The surface this nanobody covers on its target, the protein translation factor SUI1 homolog from flowering plants, is built from two helices and the loops beside them. One helix is rich in charged side chains, while hydrophobic residues from both form a patch between them.

Target sequence: MSDLDIQIPTAFDPFSEANAGDSGAAAGSKDYVHVRIQQRNGRKSLTTVQGLKKEFSYNKILKDLKKEFCCNGTVVQDPELGQVIQLQGDQRKNVSNFLVQAGIVKKEHIKIHGF

Starting nanobody: QVQLVESGGGLVQAGGSLRLSCAASGISVSRYTLAWYRQDPGKQRALVARIGLLGATNYDDSVKGRFTISRDNAKNTVHLQMNSLKPEDTAVYYCNADGLLEDDEYWGQGTQVTVSS

Folding the sequences together gives this model.
């Protein structure tokens, strides 16, 4: 097991390496929630969620997402983006549907990147 | 102003069935994870069954195959169908609704289920 995970770049690198994300969009600049996929060579894909409002409990959202999608996940703190939810696999569609149904964000305020 | 009101508890013989119901007011259950908990005297409340916003269910191992949680968002209710009841199922059962904001969790008053041998 190499130390590659220890050397994971800043929050932008996981978002842009597999699929060219909107590198010009800053987190929270338009109050959007950004849902991205990161594909890694030889590794499972990751879905990231950033830009959720601070009033929400990220840990409760993560708990529900893990149970709804039967996937692993974690909340990470990014120096520039704040809290970011990471989920194992391509959960972009599932997360977007969950966030809208739970009333966390309107569909028009979600940006799905990578397709 | 949020209220969760349980009904359907009572006394039943072992092997019987009960259907617990929980009616919510002041919230739309469609935006909440819904659950049933039980409490034995002197113990913390323990999860019995949970149903998420998208319908995923989770059960305590002791009730799998016997209990079924369901939600009816149109009627603003959650139910627990309790089949093949055992004396060990005797407890106070609580309805729970847990949302995704801070301080967005609500509890019912509890309903007694007593299973006689």
């Amino acid at each position: 097991m190499s130390d590659l995970d220890i050397q994971i770049p800043t929050a932008f690198d996981p978002f842009s390496e597999a699929n060219a994300g909107d590198s010009g969009a800053a987190a929270g600049s338009k109050d959007y929630v950004h849902v991205r996929i990161q594909q890694r060579n030889g590794r499972k894909s990751l879905t990231t969620v950033q830009g959720l409002k601070k009033e929400f409990s990220y840990n409760k959202i993560l708990k529900d997402l893990k149970k709804e999608f039967c996937c692993n996940g974690t909340v990470v703190q990014d120096p520039e983006l704040g809290q970011v939810i990471q989920l194992q696999g391509d959960q972009r569609k599932n997360v977007s549907n969950f966030l809208v149904q739970a009333g966390i964000v309107k569909k028009e305020h979600i940006k799905i990147h990578g397709f | 102003q949020v209220q969760l009101v349980e009904s359907g508890g009572g006394l039943v013989q072992a092997g019987g069935s009960l259907r617990l119901s929980c009616a919510a007011s002041g919230i739309s259950v469609s935006r909440y994870t819904l659950a049933w908990y039980r409490q034995d005297p002197g113990k913390q409340r323990a999860l019995v069954a949970r149903i998420g916003l998208l319908g995923a269910t989770n059960y305590d191992d002791s009730v799998k195959g016997r209990f079924t949680i369901s939600r009816d968002n149109a009627k603003n209710t959650v139910h627990l169908q309790m089949n093949s009841l055992k004396p060990e199922d005797t407890a106070v059962y609580y309805c729970n609704a847990d949302g995704l904001l801070e301080d967005d969790e609500y509890w019912g008053q509890g309903t007694q289920v007593t299973v006689s041998s």

Residues are numbered sequentially along each chain, not by an antibody scheme. Every structure and every effect on binding here is a computational prediction, not a measurement.

At the start, the binder's CDR2 loop lies over target Glu68 and Phe98, and its CDR3 runs along the target from Glu55 to Ile61. Each trial mutates the best design so far, called the reference, and is compared with it.

Trial 1 computes p.Gly52Ala in CDR2 against the starting design, and the outcome is negative for binding. Gly52 only grazes target Glu68, and the alanine variant cannot be placed reliably. The loop may need glycine's small size or backbone freedom.

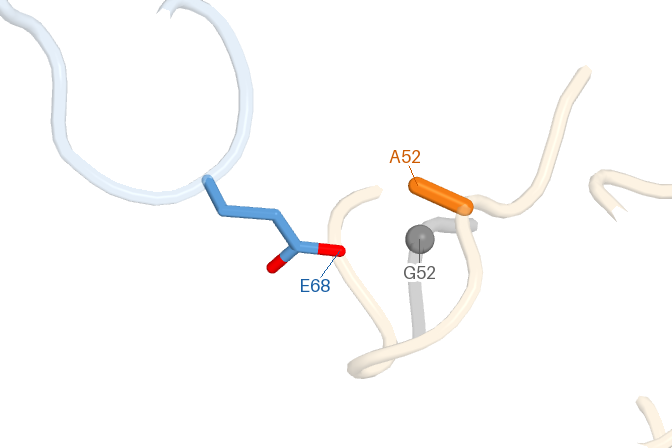
The p.Gly52Ala site, with the old residue in gray, the new one in orange and target Glu68 in blue. These views use one predicted model apiece and draw its polar contacts as dashes; only those that persist from model to model count as bonds in the text.

In trial 2, predicted affinity following p.Leu100Asn in CDR3 is roughly maintained. Leu100 rests against target Lys60, Ile61, Phe98 and Ile104, and its backbone hydrogen-bonds to that of target Ser57. Asparagine keeps that bond and the Ile61 and Ile104 contacts, while binder Ser30, Arg31 and Leu53 gain contacts around target Gln101 and Ala102. A large hydrophobic side chain seems dispensable here. The reference is unchanged.

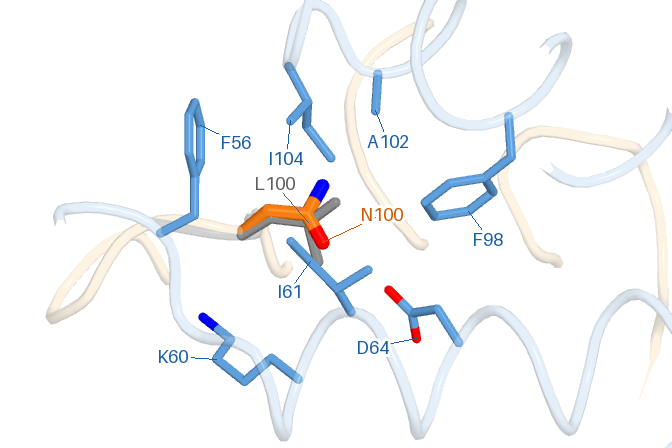
Mutation p.Leu100Asn among target Lys60, Ile61, Phe98 and Ile104.

If p.Leu54Trp is made in CDR2, as in trial 3, binding is predicted to be far poorer. Leu54 nestles among target Glu68, Phe69, Phe98 and Gln101. With tryptophan no dependable complex emerges, perhaps because the indole ring is too large for that hollow.

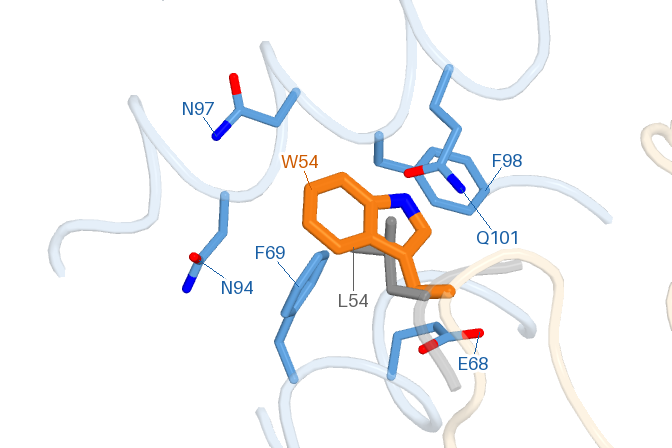
Mutation p.Leu54Trp beside target Glu68, Phe69, Phe98 and Gln101.

In the trial 4 variant, combining p.Arg31Ser in CDR1 with p.Leu101Asn in CDR3, modelled recognition of the target is far poorer. In the reference, Arg31 skims the target from Val100 to Gly103, and Leu101 lies against target Glu55 and Phe56. The variant's position is uncertain, and neither mutation can be blamed alone.

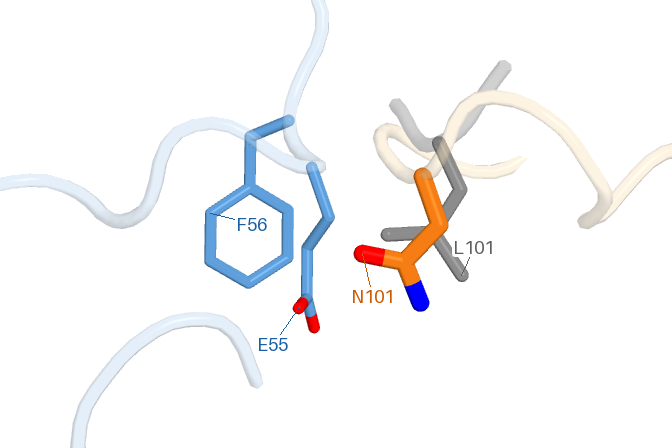
Mutation p.Leu101Asn next to target Glu55 and Phe56.

Trial 5 computes p.Arg50Trp and p.Leu53Tyr, both in CDR2, against the reference, with a positive outcome for binding. Arg50 holds a positive charge close to target Lys63 and Lys67. Tryptophan removes that likely repulsion and lays its ring against target Lys67 and Glu68. Tyr53, like the leucine, touches target Phe98 and Ala102 and bonds through its backbone to Glu68. Elsewhere, binder Arg31 gains a hydrogen bond to the backbone of target Gly103, and binder Thr33 loses one to target Asp64. Both mutations are carried forward.

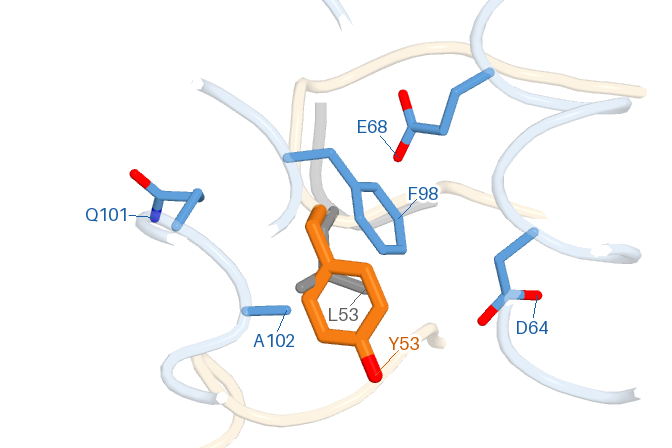
Mutation p.Leu53Tyr with target Glu68, Phe98 and Ala102.

In trial 6, predicted affinity following the reversion p.Trp50Arg decreases. Arginine makes only glancing contact with target Asp64 and Lys67, and the hydrogen-bond changes at binder Arg31 and Thr33 are undone. Because Tyr53 stays in place, this comparison isolates a benefit from Trp50, plausibly its neutral, broad face beside the target's lysines. Tryptophan is kept.

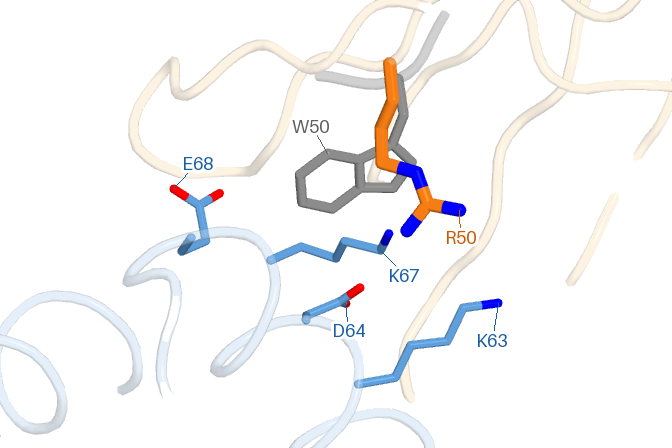
Mutation p.Trp50Arg facing target Lys63, Asp64, Lys67 and Glu68.

If p.Arg31Leu is made in CDR1, as in trial 7, binding is expected to be much poorer. Arg31 hydrogen-bonds to the backbone of target Gly103, which a leucine side chain cannot do. That loss is a possible cause, though the variant has no trustworthy placement to inspect.

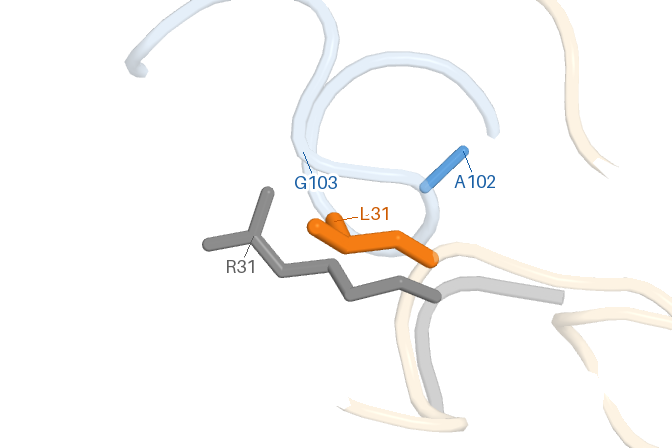
Mutation p.Arg31Leu near target Ala102 and Gly103.

In the p.Glu102Ile variant of trial 8, predicted recognition is poorer. This CDR3 glutamate both touches and hydrogen-bonds to target Ser57. Isoleucine keeps the contact but trades the bond for a backbone-to-backbone one with target Glu55, which suggests that the serine is better served by a polar partner.

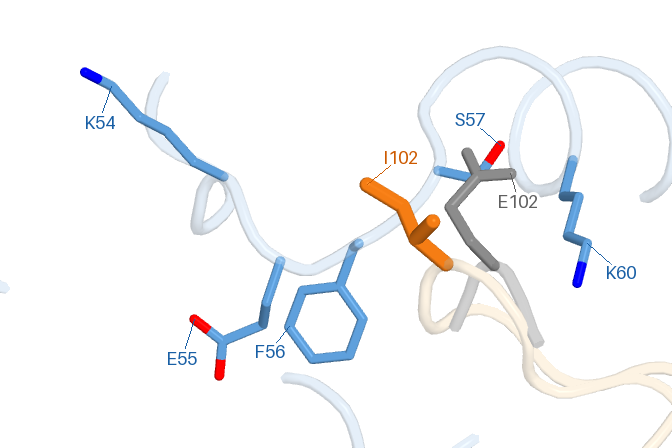
Mutation p.Glu102Ile alongside target Glu55, Phe56 and Ser57.

Trial 9 computes p.Leu101Arg in CDR3 against the reference, and the result is positive for binding. Arginine preserves leucine's contacts with target Glu55 and Phe56 and its backbone bond to target Lys60, then adds a salt bridge to Glu55. Its long aliphatic stem probably stands in for leucine while the charged tip reaches the acid. Binder Leu54 also picks up target Asn97. This variant becomes the reference.

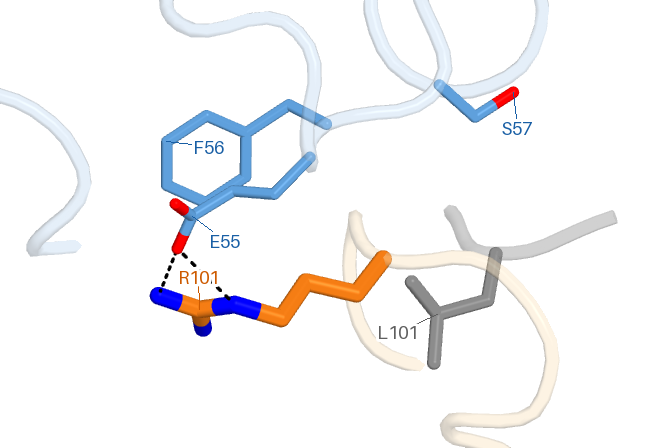
Mutation p.Leu101Arg beside target Glu55, Phe56 and Ser57.

In trial 10, predicted affinity following p.Leu100Ala in CDR3 increases greatly. Alanine gives up target Lys60 and Phe98, keeps Ile61, Ile104 and the Ser57 backbone bond, and gains Phe56. Binder Arg31 adds a bond to the backbone of target Val100, and binder Thr33 and Trp50 settle against target Asp64. A smaller side chain may let the whole nanobody sit more snugly, which would also fit the neutral result for asparagine, closer to leucine in size. Ala100 joins the reference.

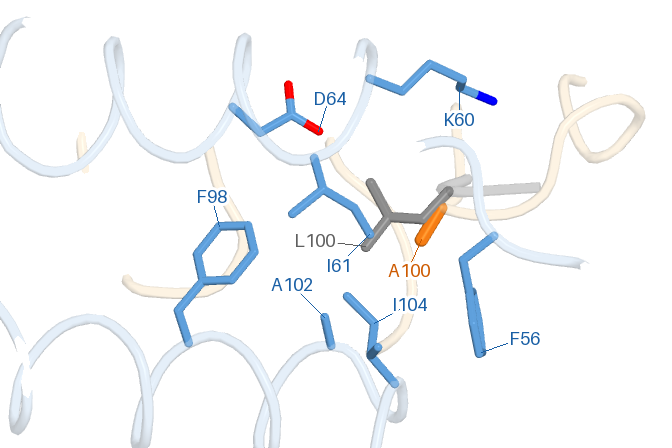
Mutation p.Leu100Ala among target Phe56, Ile61, Phe98 and Ile104.

If p.Tyr53Trp is made in CDR2, as in trial 11, binding is predicted to be far poorer. Tryptophan retains tyrosine's contacts, adds target Ile104 and forms a backbone bond to target Gln101. However, binder Arg31 loses its bonds to the backbone of target Val100 and Gln101, and binder Thr33 swaps packing on target Asp64 for a hydrogen bond. The larger ring may gain local contact at the cost of displacing CDR1.

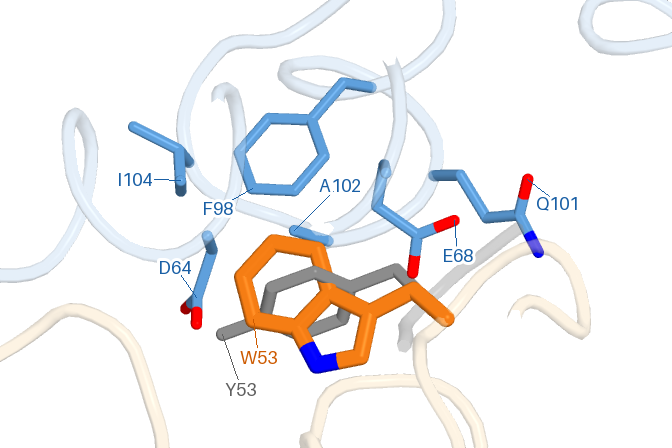
Mutation p.Tyr53Trp with target Phe98, Gln101, Ala102 and Ile104.

In the p.Gly99Asp variant of trial 12, modelled recognition is much poorer. Gly99 in CDR3 bonds through its backbone to target Lys60. An acid might seem a good match for that lysine, but no reliable bound arrangement appears. The loop may have no room for a side chain here.

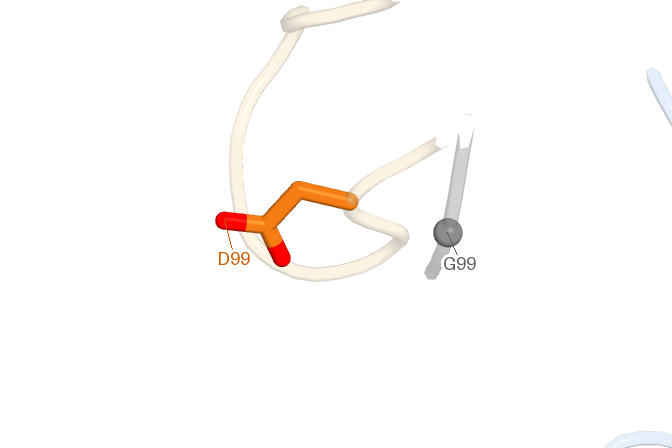
Mutation p.Gly99Asp, with no target residue near enough to draw.

Trial 13 computes p.Trp50Tyr with p.Leu54Ser in CDR2, and the outcome is negative for binding. Where Trp50 leans on target Asp64 and Lys67, tyrosine keeps Lys67 and hydrogen-bonds to Asp64 and Glu68. Ser54 adds a bond to target Glu68 but abandons leucine's packing, including that on target Phe69 and Phe98. Binder Gly55 and Ala56 lose their backbone bonds to Glu68, while binder Asp98 gains a salt bridge to target Lys63. The new polar contacts apparently fail to repay the losses, though the mutations' effects cannot be separated.

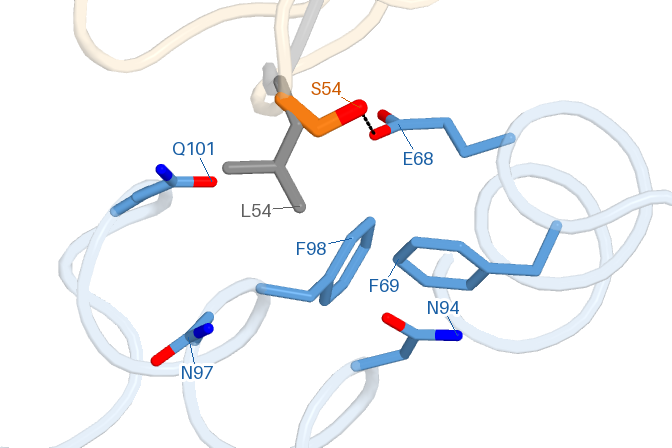
Mutation p.Leu54Ser beside target Glu68, Phe69, Asn97 and Phe98.

In trial 14, predicted affinity following p.Arg31Ile and p.Thr33Arg in CDR1 decreases sharply. Ile31 touches target Ala102 in place of arginine's bonds to the target backbone, and Arg33 hardly reaches target Asp64, on which threonine rests. Binder Leu54 also loses target Asn97, and binder Gly55 its bond to target Glu68. The result is consistent with a need for Arg31, but either mutation could contribute.

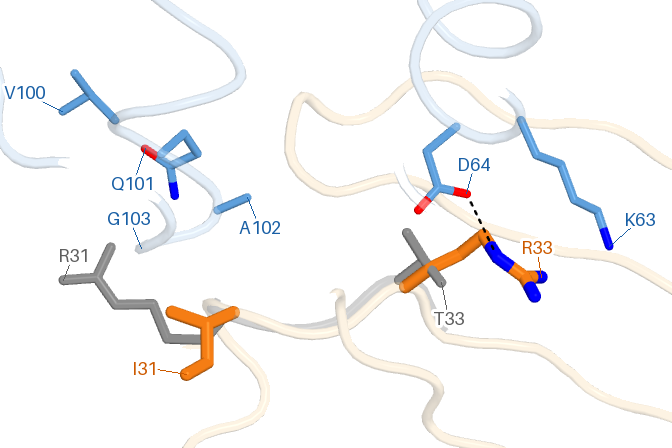
Mutations p.Arg31Ile and p.Thr33Arg with target Asp64 and Val100 to Gly103.

If p.Gly99Val is made in CDR3, as in trial 15, binding is expected to be far poorer. The variant cannot be positioned with confidence, so the fate of the backbone bond to target Lys60 is unknown. With acidic and hydrophobic replacements both faring badly, size or backbone geometry is a likelier explanation than charge.

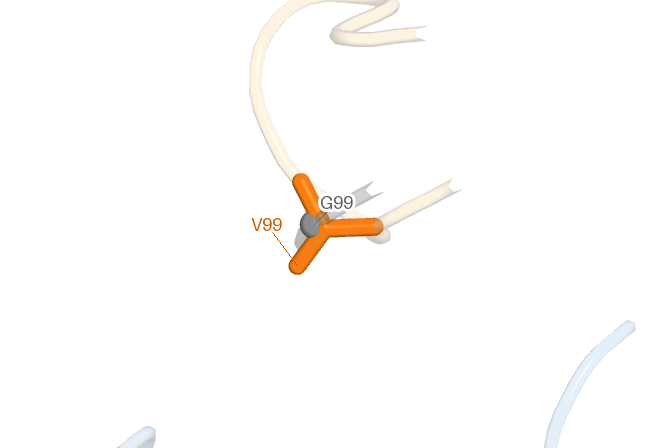
Mutation p.Gly99Val, with no target residue within drawing range.

In the p.Ala56Pro variant of trial 16, predicted recognition is poorer. Proline still touches target Glu68, but it lacks an amide hydrogen and loses alanine's backbone bond to that residue. Its CDR2 neighbor Gly55 loses the equivalent bond, and binder Thr33 and Trp50 come away from target Asp64. The loop appears to hold the glutamate largely through its backbone.

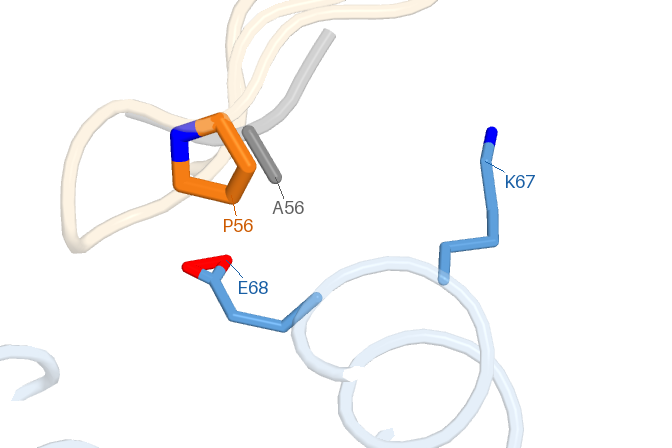
Mutation p.Ala56Pro next to target Lys67 and Glu68.

Trial 17 computes p.Asp98Pro in CDR3 against the reference, with a strongly negative outcome for binding. Asp98 forms a salt bridge with target Lys60. Proline removes the charge and constrains the backbone, and either change could explain why no convincing complex forms in the model.

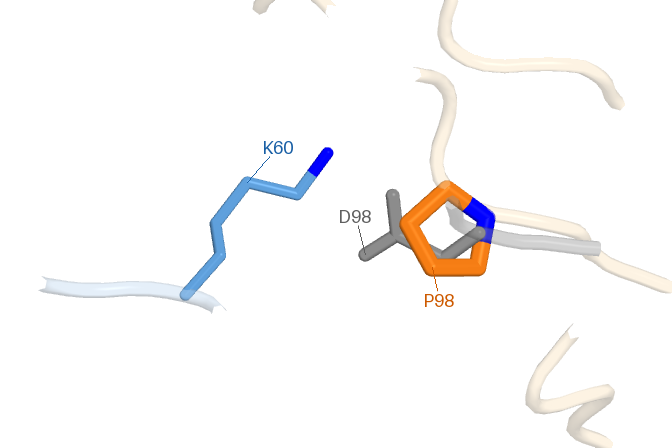
The p.Asp98Pro variant laid onto the reference pose, near target Lys60.

In trial 18, predicted affinity following p.Thr33Asp in CDR1 and p.Leu54Phe in CDR2 decreases steeply. The variant has no dependable placement, so only the old contacts offer clues. Asp33 would put an acid beside target Asp64, and Phe54 might crowd target Phe69 and Phe98. Either or both could be responsible.

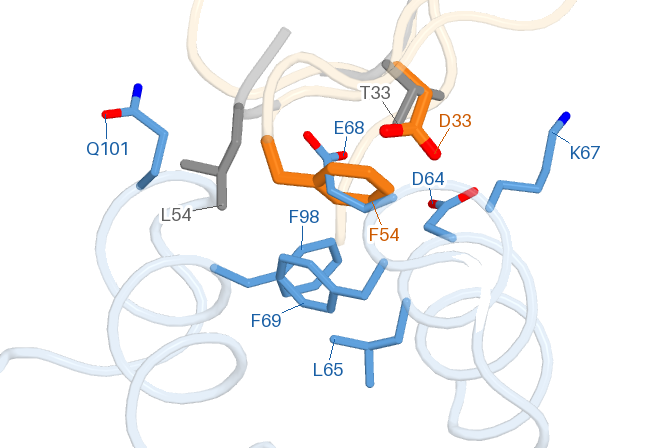
The p.Thr33Asp and p.Leu54Phe variant laid onto the reference pose, with target Asp64, Glu68, Phe69 and Phe98.

If p.Ala56Phe is made in CDR2, as in trial 19, binding is predicted to be much poorer. Phenylalanine still lies against target Glu68, which binder Trp50 now touches too, but alanine's backbone bond to it is gone. That echoes the proline result, although the contacts do not explain why this drop is larger.

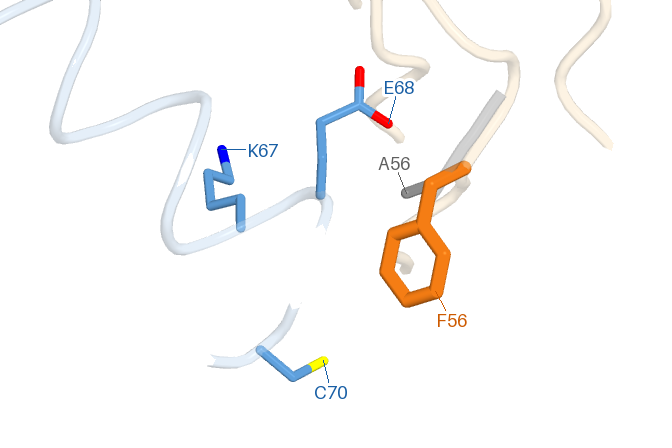
Mutation p.Ala56Phe near target Lys67, Glu68 and Cys70.

The best design overall is the one from trial 10, carrying p.Arg50Trp, p.Leu53Tyr, p.Leu100Ala and p.Leu101Arg. Its interface is modelled with confidence, and its predicted binding is far better than that of the starting nanobody.

Final sequence: QVQLVESGGGLVQAGGSLRLSCAASGISVSRYTLAWYRQDPGKQRALVAWIGYLGATNYDDSVKGRFTISRDNAKNTVHLQMNSLKPEDTAVYYCNADGAREDDEYWGQGTQVTVSS

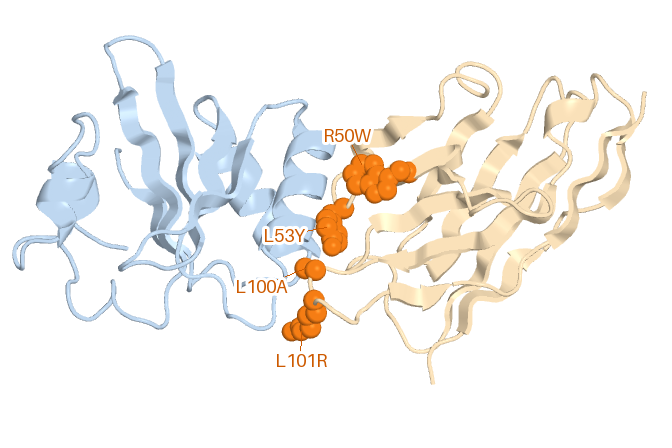
The whole final complex, with the target in pale blue, the binder in pale orange and the side chains that differ from the start as orange spheres.

Against this target, the predictions favor a binder that matches local charge. That means an acid at binder position 98 for target Lys60, arginine at 101 for target Glu55, and neutral tryptophan at 50 beside target Lys67. They also favor hydrogen-bonding side chains at the edges, with binder Arg31 reaching the target backbone and binder Glu102 meeting target Ser57.

Over the hydrophobic patch, they favor fit above bulk: alanine at binder position 100, leucine at 54 and nothing larger than tyrosine at 53. Binder Gly52 and Gly99 are best kept, as are Gly55 and Ala56, which help the CDR2 backbone hold target Glu68. The changes they disfavor are a positive charge at 50, tryptophan at 53 or 54, phenylalanine at 56, and proline at 56 or 98.